Q: A phenylalanine sits on a helical stretch of the target, an ABM domain-containing protein, with two prolines and several charged residues nearby. The binder facing it is a nanobody.

The target sequence: MFVDLSFFELEEGMQPEFEQAFRVLIAAAREAEGCVSSELVRLDEAQRYVWVERWVSREAHNAFNERLFGELLPRLPDFERYARRLVERDGEGYVVI

The starting binder: QVQLVESGGALVQPGGSLRLSCAASGFTSGILLERWYRQAPGKEREWVAGIYAANNAPSYEDSVKGRFTISRDDARNTVYLQMNSLKPEDTAVYYCAKLVRLPSGRYKEYWGQGTQVTVSS

Modelled complex:
Amino acid sequence: MFVDLSFFELEEGMQPEFEQAFRVLIAAAREAEGCVSSELVRLDEAQRYVWVERWVSREAHNAFNERLFGELLPRLPDFERYARRLVERDGEGYVVI
Amino acid sequence: QVQLVESGGALVQPGGSLRLSCAASGFTSGILLERWYRQAPGKEREWVAGIYAANNAPSYEDSVKGRFTISRDDARNTVYLQMNSLKPEDTAVYYCAKLVRLPSGRYKEYWGQGTQVTVSS
Repeated sequence: MFVDLSFFELEEGMQPEFEQAFRVLIAAAREAEGCVSSELVRLDEAQRYVWVERWVSREAHNAFNERLFGELLPRLPDFERYARRLVERDGEGYVVI
Repeated sequence: QVQLVESGGALVQPGGSLRLSCAASGFTSGILLERWYRQAPGKEREWVAGIYAANNAPSYEDSVKGRFTISRDDARNTVYLQMNSLKPEDTAVYYCAKLVRLPSGRYKEYWGQGTQVTVSS
């Protein structure tokens, strides 16, 4: 099972807009081939979230990410205004235990 | 080796215009999202504008909306920031960044070295 973790930091007060946009993204992920689970976690630290994704394979995750950047996110361009991806915190890998 | 080089920064008077360019050299296939950031003296770096490669959908920070325009030239592998109606508050070092999907399937963000924009009467 392949796991991907994506971290976000928001502009103050933008949590409702971010979560609403993420409902669209997560609905799409959950319907994609090879998705095991997809959740957005609101972290205890203010304005911070993690997107936890579980996929049958790296290839299934990569196929969804082509849709994410090619179709889904371009339809939500204002997302970049209030949500910053913390790429240095991101992680991905396979379950070992 | 991928390099991003910003150009076009200059000293201009308030109300003036500049066009910044960010040219990529080396391997650059898989560009997904291109952005401009700026950093004024004594302040944190802030996002200014972004554009998605898939459909050229732009977005802007509120203080630059209507004054700045981000655009792409796919043939030259270059992103631009057209800055109009410049204000002293726009004085900063401007950085371009590109989010790229590598052949391995992993993601990487590349940064330029910056170009200085100074707006002063």

How do they meet?

A: All structures and binding effects here are predicted by computation, and none is measured. The binder's three CDR loops and some framework residues meet the target mainly between its Asn65 and Arg81, around its Phe69. Numbering is sequential along each chain, and residues are the binder's unless marked as the target's.

Q: The start is our first working design. Pro58 in CDR2 grazes target Pro77, and Arg106 in CDR3 forms a salt bridge with target Glu92. Would you expect Pro58→Tyr with Arg106→Lys to loosen the hold?

A: Yes, the predicted hold is far looser, with no reliable pose. Tyrosine may be too bulky or lysine too short, but the two can't be separated.

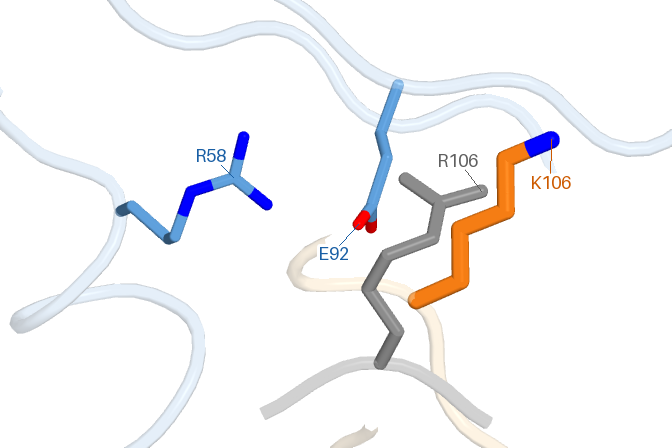
Arg106→Lys with target Arg58 and Glu92, showing the old side chain in gray, the new in orange and the target's residues in blue. Each close-up shows one of several predicted models, with close polar atoms joined by dashes; the description keeps to bonds found in a majority of the models.

Q: Ala57 in CDR2 rests on target Pro77, and Arg101 in CDR3 on target Glu66. Does Ala57→Pro with Arg101→Tyr improve affinity?

A: No, predicted affinity drops sharply, and the binder's placement becomes uncertain. Proline may distort the loop, or the acidic neighbour may favour arginine.

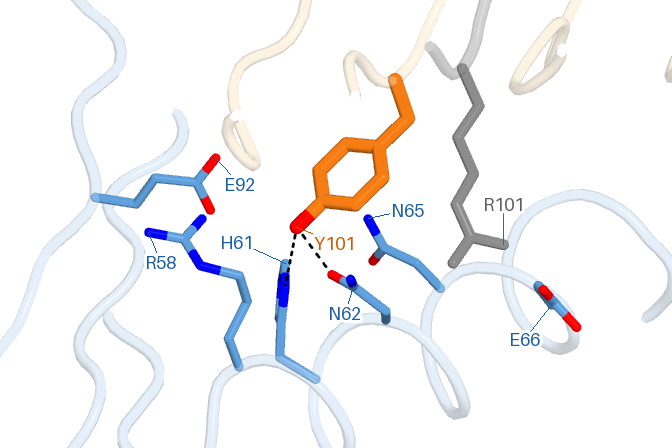
Arg101→Tyr with target residues including Asn62, Asn65 and Glu66.

Q: Arg35 in CDR1 forms a salt bridge with target Glu80. Does Arg35→Lys, with Ala57→Met beside target Pro77, impair binding?

A: No, predicted binding is about the same, and the working design stays. Lysine hardly reaches target Glu80, while methionine keeps alanine's contact. Lys65 moves away from the like-charged target Arg81, which might compensate.

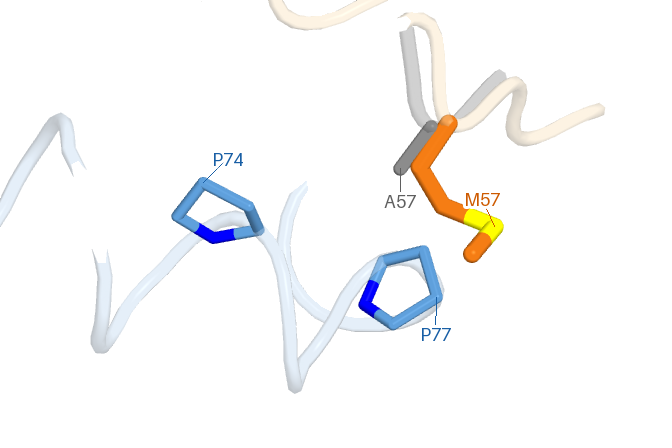
Ala57→Met with target Pro74 and Pro77.

Q: Ala54 in CDR2 touches target Gly70. Tyr107 in CDR3 lies against target Phe69 and hydrogen-bonds to target Asn65. What does Ala54→Tyr with Tyr107→Gln do?

A: It leaves predicted binding roughly unchanged, so neither edit is kept. Target Gly70 and Phe69 stay in contact, and Gln107 hydrogen-bonds to target Arg85 instead. The Arg35 salt bridge is lost, so gains and losses may cancel.

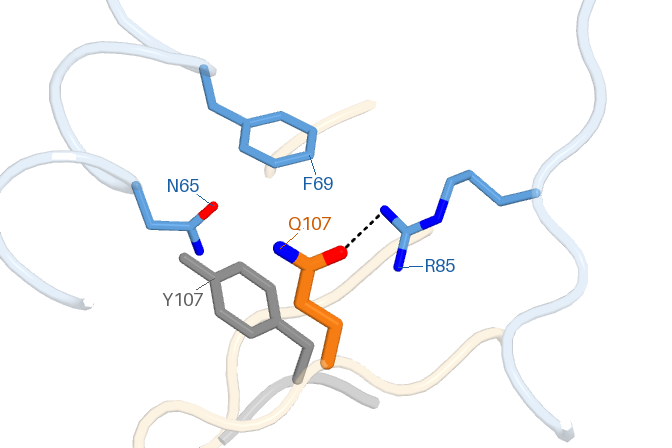
Tyr107→Gln with target Asn65, Phe69 and Arg85.

Q: Leu33 in CDR1 leans on target Glu80, and Gly105 in CDR3 skims target Asn62. Is Leu33→Gln with Gly105→Asn favourable?

A: No, it is predicted to be unfavourable, and no dependable pose emerges. Leucine's nonpolar packing or glycine's flexibility may be missed.

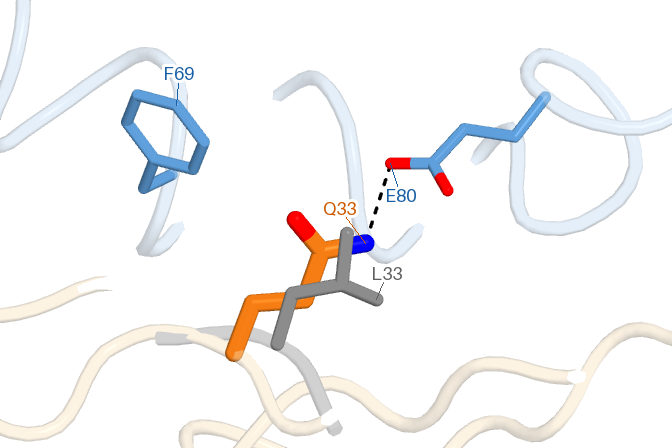
Leu33→Gln with target Phe69 and Glu80.

Q: Tyr52 in CDR2 touches target Leu73, Pro74 and Glu80, hydrogen-bonding to the glutamate. Would you expect Tyr52→Trp to loosen the hold?

A: No, the predicted hold is far tighter, and this becomes the working design. Tryptophan gives up that hydrogen bond but spans target Phe69, Leu73, Pro74 and Pro77. Its broader ring probably covers this nonpolar patch better.

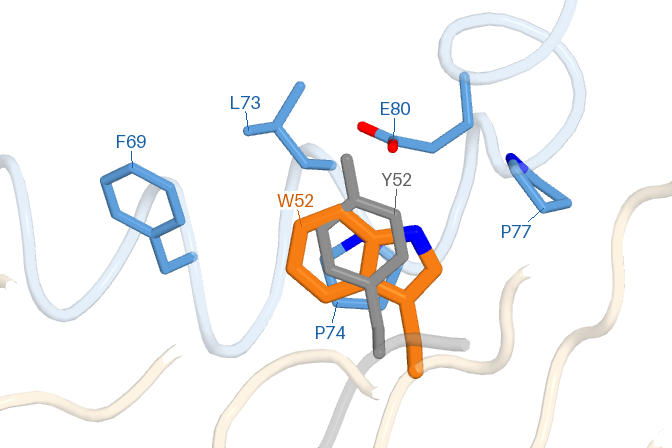
Tyr52→Trp with target Phe69, Leu73, Pro74, Pro77 and Glu80.

Q: Trp52 now covers that patch, and Ser59 in CDR2 hydrogen-bonds to the backbone of target Pro77. Does Trp52→Tyr with Ser59→His improve affinity?

A: No, predicted affinity falls steeply. The pose shifts, His59 bonds to the backbone of target Pro74 in place of Asn55, and the Arg35 salt bridge goes. Losing tryptophan could explain the fall, so histidine's share is unclear.

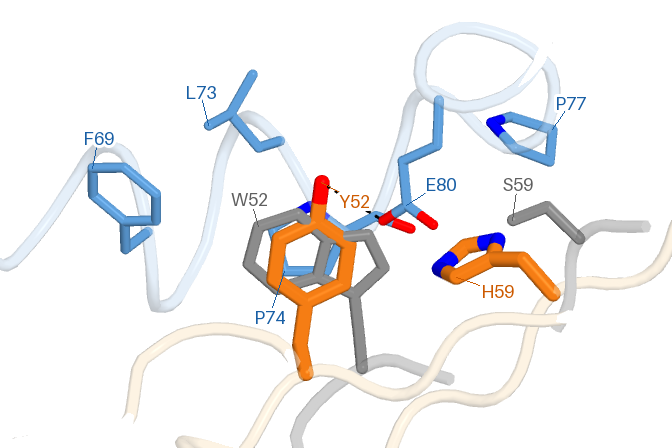
Trp52→Tyr and Ser59→His with target Phe69, Leu73, Pro74, Pro77 and Glu80.

Q: Leu33 meets target Glu80, and Tyr107 meets target Asn65 and Phe69. Does Leu33→His with Tyr107→Gln impair binding?

A: Yes, predicted binding is impaired. His33 still touches target Glu80, and Gln107 again reaches target Phe69 and Arg85. Both rounds that put a polar residue at 33 fare worse, hinting that leucine suits it, though neither isolates that edit.

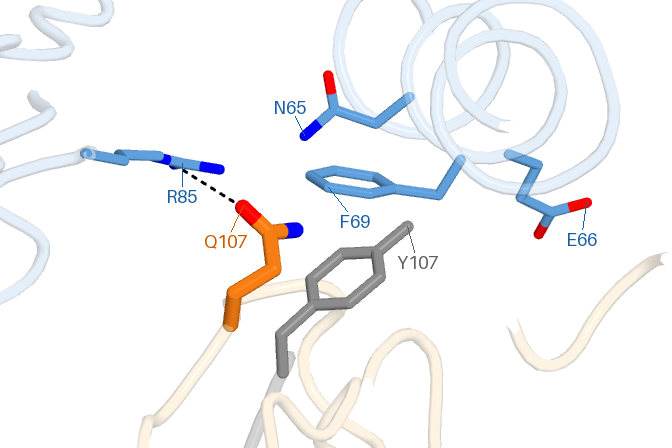
Tyr107→Gln with target Asn65, Glu66, Phe69 and Arg85.

Q: Arg35 still pairs with target Glu80. Explain what Arg35→Lys does alone.

A: It greatly impairs predicted binding. Lysine makes only glancing contact, probably being too short for the salt bridge. Its earlier tolerance may reflect Met57, or Tyr52 offering target Glu80 another partner.

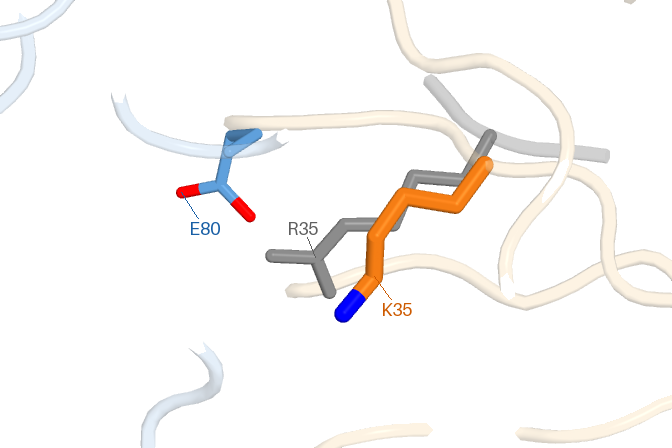
Arg35→Lys with target Glu80.

Q: Pro58 grazes target Pro77, and Tyr107 rests on target Asn65 and Phe69. Is Pro58→Ser with Tyr107→Asn favourable?

A: Yes, it is predicted to be favourable, and both edits join the working design. Each new residue only brushes the old neighbours, while Arg101 gains a hydrogen bond to the backbone of target Asn62. Serine may relax CDR2, but neither edit can be credited alone.

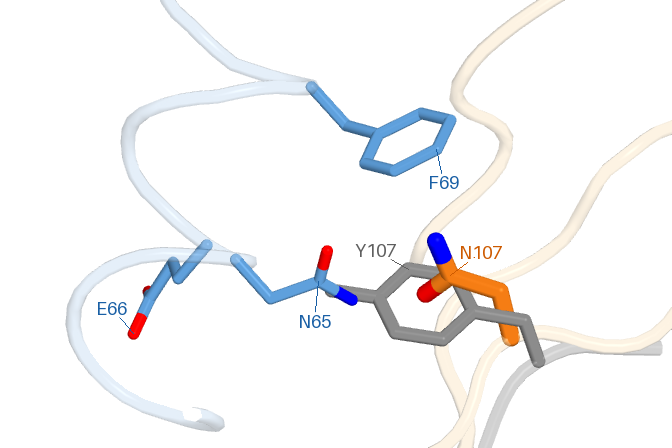
Tyr107→Asn with target Asn65, Glu66 and Phe69.

Q: Trp52 still lies across the nonpolar patch. Would you expect Trp52→Tyr to loosen this design's hold?

A: Yes, the modelled hold loosens greatly. Tyrosine regains its hydrogen bond to target Glu80 but loses target Phe69 and Pro77, suggesting that coverage matters more.

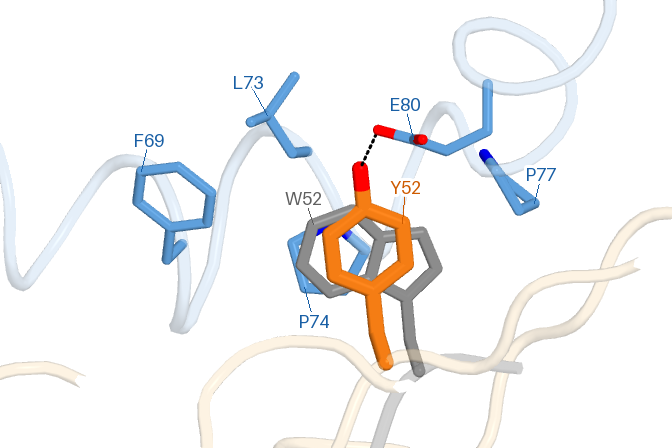
Trp52→Tyr with target Phe69, Leu73, Pro74, Pro77 and Glu80.

Q: Does Arg35→Asn, at the salt bridge to target Glu80, improve affinity?

A: No, predicted affinity drops sharply, leaving no trustworthy pose. Short, neutral asparagine presumably supplies neither the reach nor the charge.

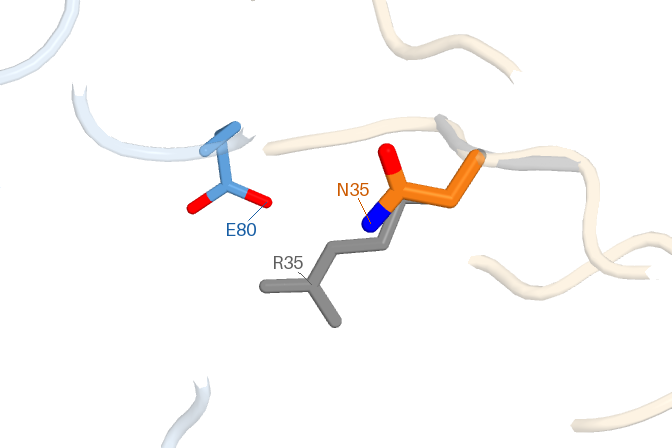
Arg35→Asn laid onto the earlier design's pose, with target Glu80.

Q: Ser59 bonds to the backbone of target Pro77, and Leu99 in CDR3 presses on target Phe69. Does Ser59→Tyr with Leu99→Ile impair binding?

A: Yes, predicted binding is severely impaired, and the pose is unresolved. Tyrosine may crowd serine's spot, or isoleucine's branching may fit the target's ring poorly.

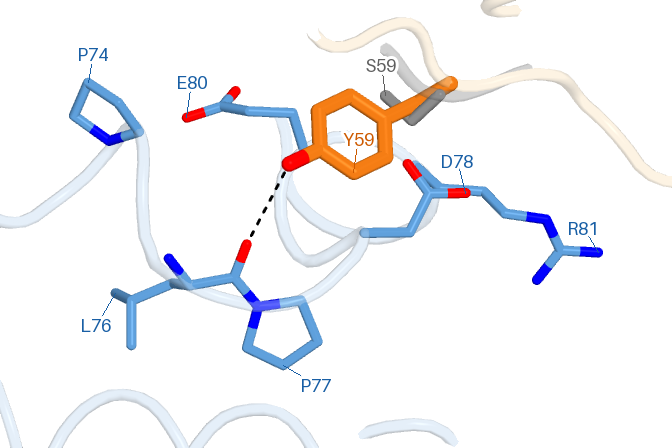
Ser59→Tyr with target residues including Pro77, Asp78, Glu80 and Arg81.

Q: Trp52 covers its patch, while Gly105 skims target Asn62 and Asn65. What does Trp52→Tyr with Gly105→Gln do?

A: It greatly weakens predicted binding. Gln105 settles against target Asn62, but tyrosine again misses target Phe69 and Pro77. That edit is very costly alone, so it likely explains this result.

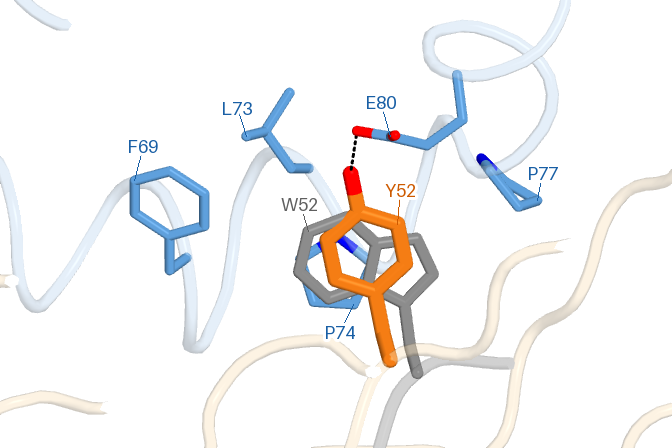
Trp52→Tyr with target Phe69, Leu73, Pro74, Pro77 and Glu80.

Q: Leu32 in CDR1 touches target Phe69, and Ser58 brushes target Pro77. Is Leu32→Val with Ser58→Thr favourable?

A: It is predicted to be about neutral, so the working design stays. Both contacts persist, and Trp52 also reaches target Glu80. These conservative edits probably preserve the fit.

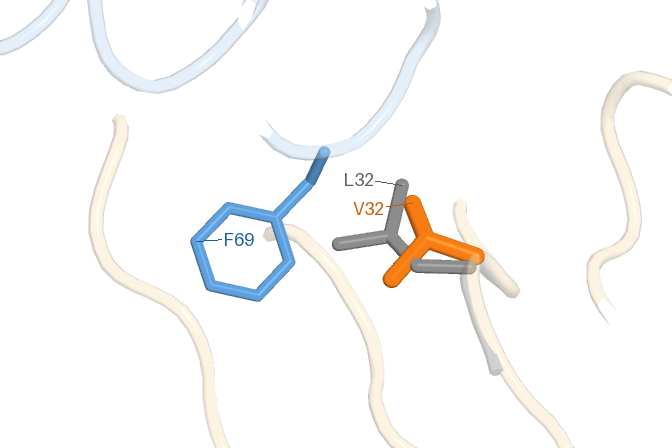
Leu32→Val with target Phe69.

Q: Ala54 now rests on target Pro74, and Ser59 keeps its bond to target Pro77. Would you expect Ala54→Arg with Ser59→Asp to loosen the hold?

A: Yes, the predicted hold is far looser, with no settled placement. Aspartate may be repelled by target Asp78 and Glu80, or arginine may suit the nonpolar surface badly.

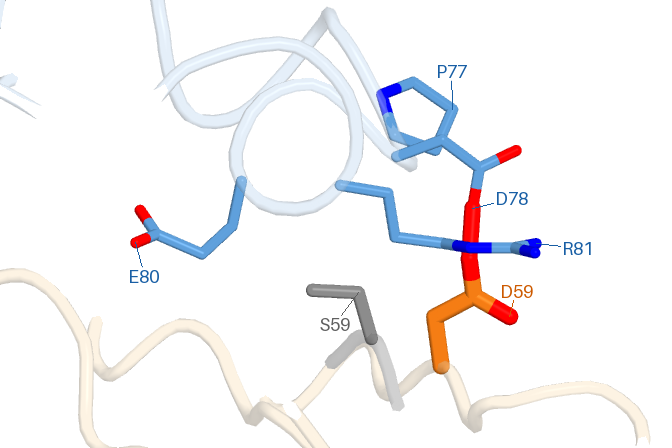
Ser59→Asp with target Pro77, Asp78, Glu80 and Arg81.

Q: With Arg35 on target Glu80 and Trp52 on the nonpolar patch, does Arg35→Ser with Trp52→Ile improve affinity?

A: No, computed affinity falls steeply, and no convincing pose remains. The smaller side chains probably forfeit both the salt bridge and the broad packing.

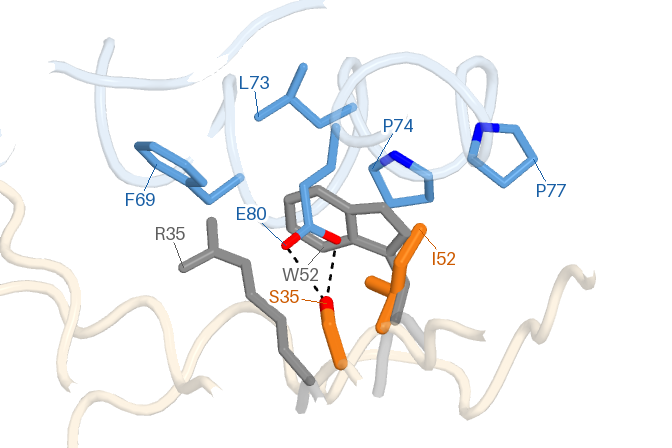
Trp52→Ile and Arg35→Ser with target Phe69, Leu73, Pro74, Pro77 and Glu80.

Q: Leu32 touches target Phe69, while Asn107 only brushes target Asn65 and Phe69. Does Leu32→Val with Asn107→Tyr impair binding?

A: No, predicted binding improves, and both edits are kept. Both residues lie against target Phe69, Tyr107 hydrogen-bonds to the backbone of target Asn65, and Trp52 adds target Glu80, though Arg101 loses its hydrogen bond. The restored ring may help, but its effect isn't separated from valine's.

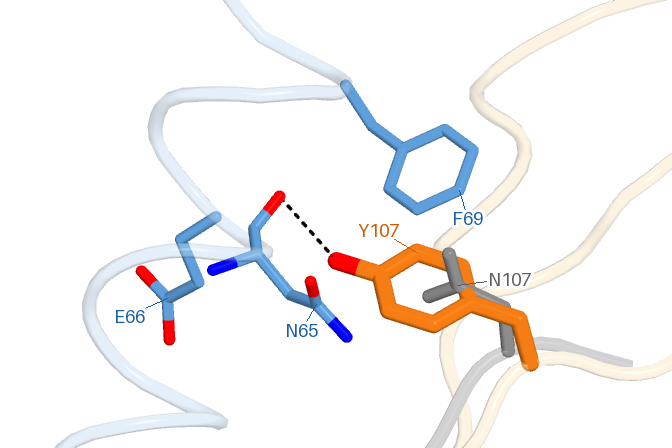
Asn107→Tyr with target Asn65, Glu66 and Phe69.

Q: Trp52 now spans the patch and target Glu80, and Ala57 rests on target Pro77. Explain what Trp52→Tyr with Ala57→Tyr does.

A: It severely impairs predicted binding, and the pose is uncertain. Losing tryptophan is a likely cause, and a ring at 57 may add crowding.

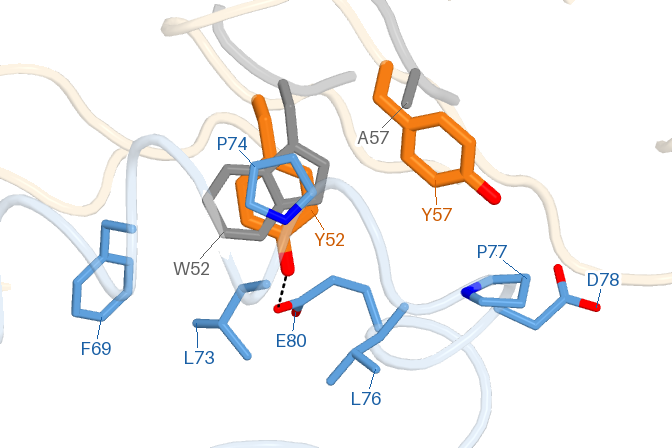
Trp52→Tyr and Ala57→Tyr with target residues including Phe69, Leu73, Pro74 and Pro77.

Q: Which design is best overall?

A: The current working design: QVQLVESGGALVQPGGSLRLSCAASGFTSGIVLERWYRQAPGKEREWVAGIWAANNASSYEDSVKGRFTISRDDARNTVYLQMNSLKPEDTAVYYCAKLVRLPSGRYKEYWGQGTQVTVSS

It differs from the start by Leu32→Val, Tyr52→Trp and Pro58→Ser. Its predicted binding is far better, and its interface is modelled with confidence.

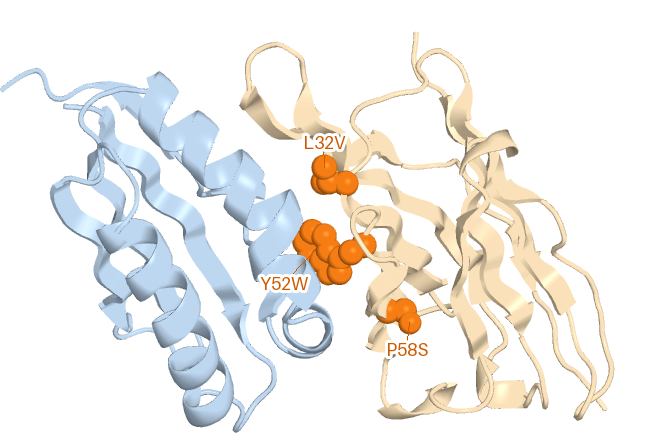
The whole final complex, with the target pale blue, the binder pale orange and the side chains that differ from the start as orange spheres.

Q: What does this target want from a binder?

A: The predictions most clearly favour tryptophan at 52, across target Phe69, Leu73, Pro74 and Pro77, together with arginine at 35 to reach target Glu80.

The evidence elsewhere comes from paired edits and is less certain. It favours nonpolar side chains around target Phe69, with valine or leucine at 32 and leucine at 99. Tyrosine fits beside them at 107, though that position tolerates change. Leucine seems to suit 33, serine or threonine 58, and serine 59, where it bonds to the target's backbone. Asn55 bonds to the backbone of target Pro74, and framework residues Trp47 and Asp62 meet target Arg81, but none of the three is tested.

The predictions argue against trading Trp52 for tyrosine and its hydrogen bond, or shortening Arg35 alongside that tryptophan. More tentatively, they discourage polar residues at 33 and bulky or acidic ones at 59.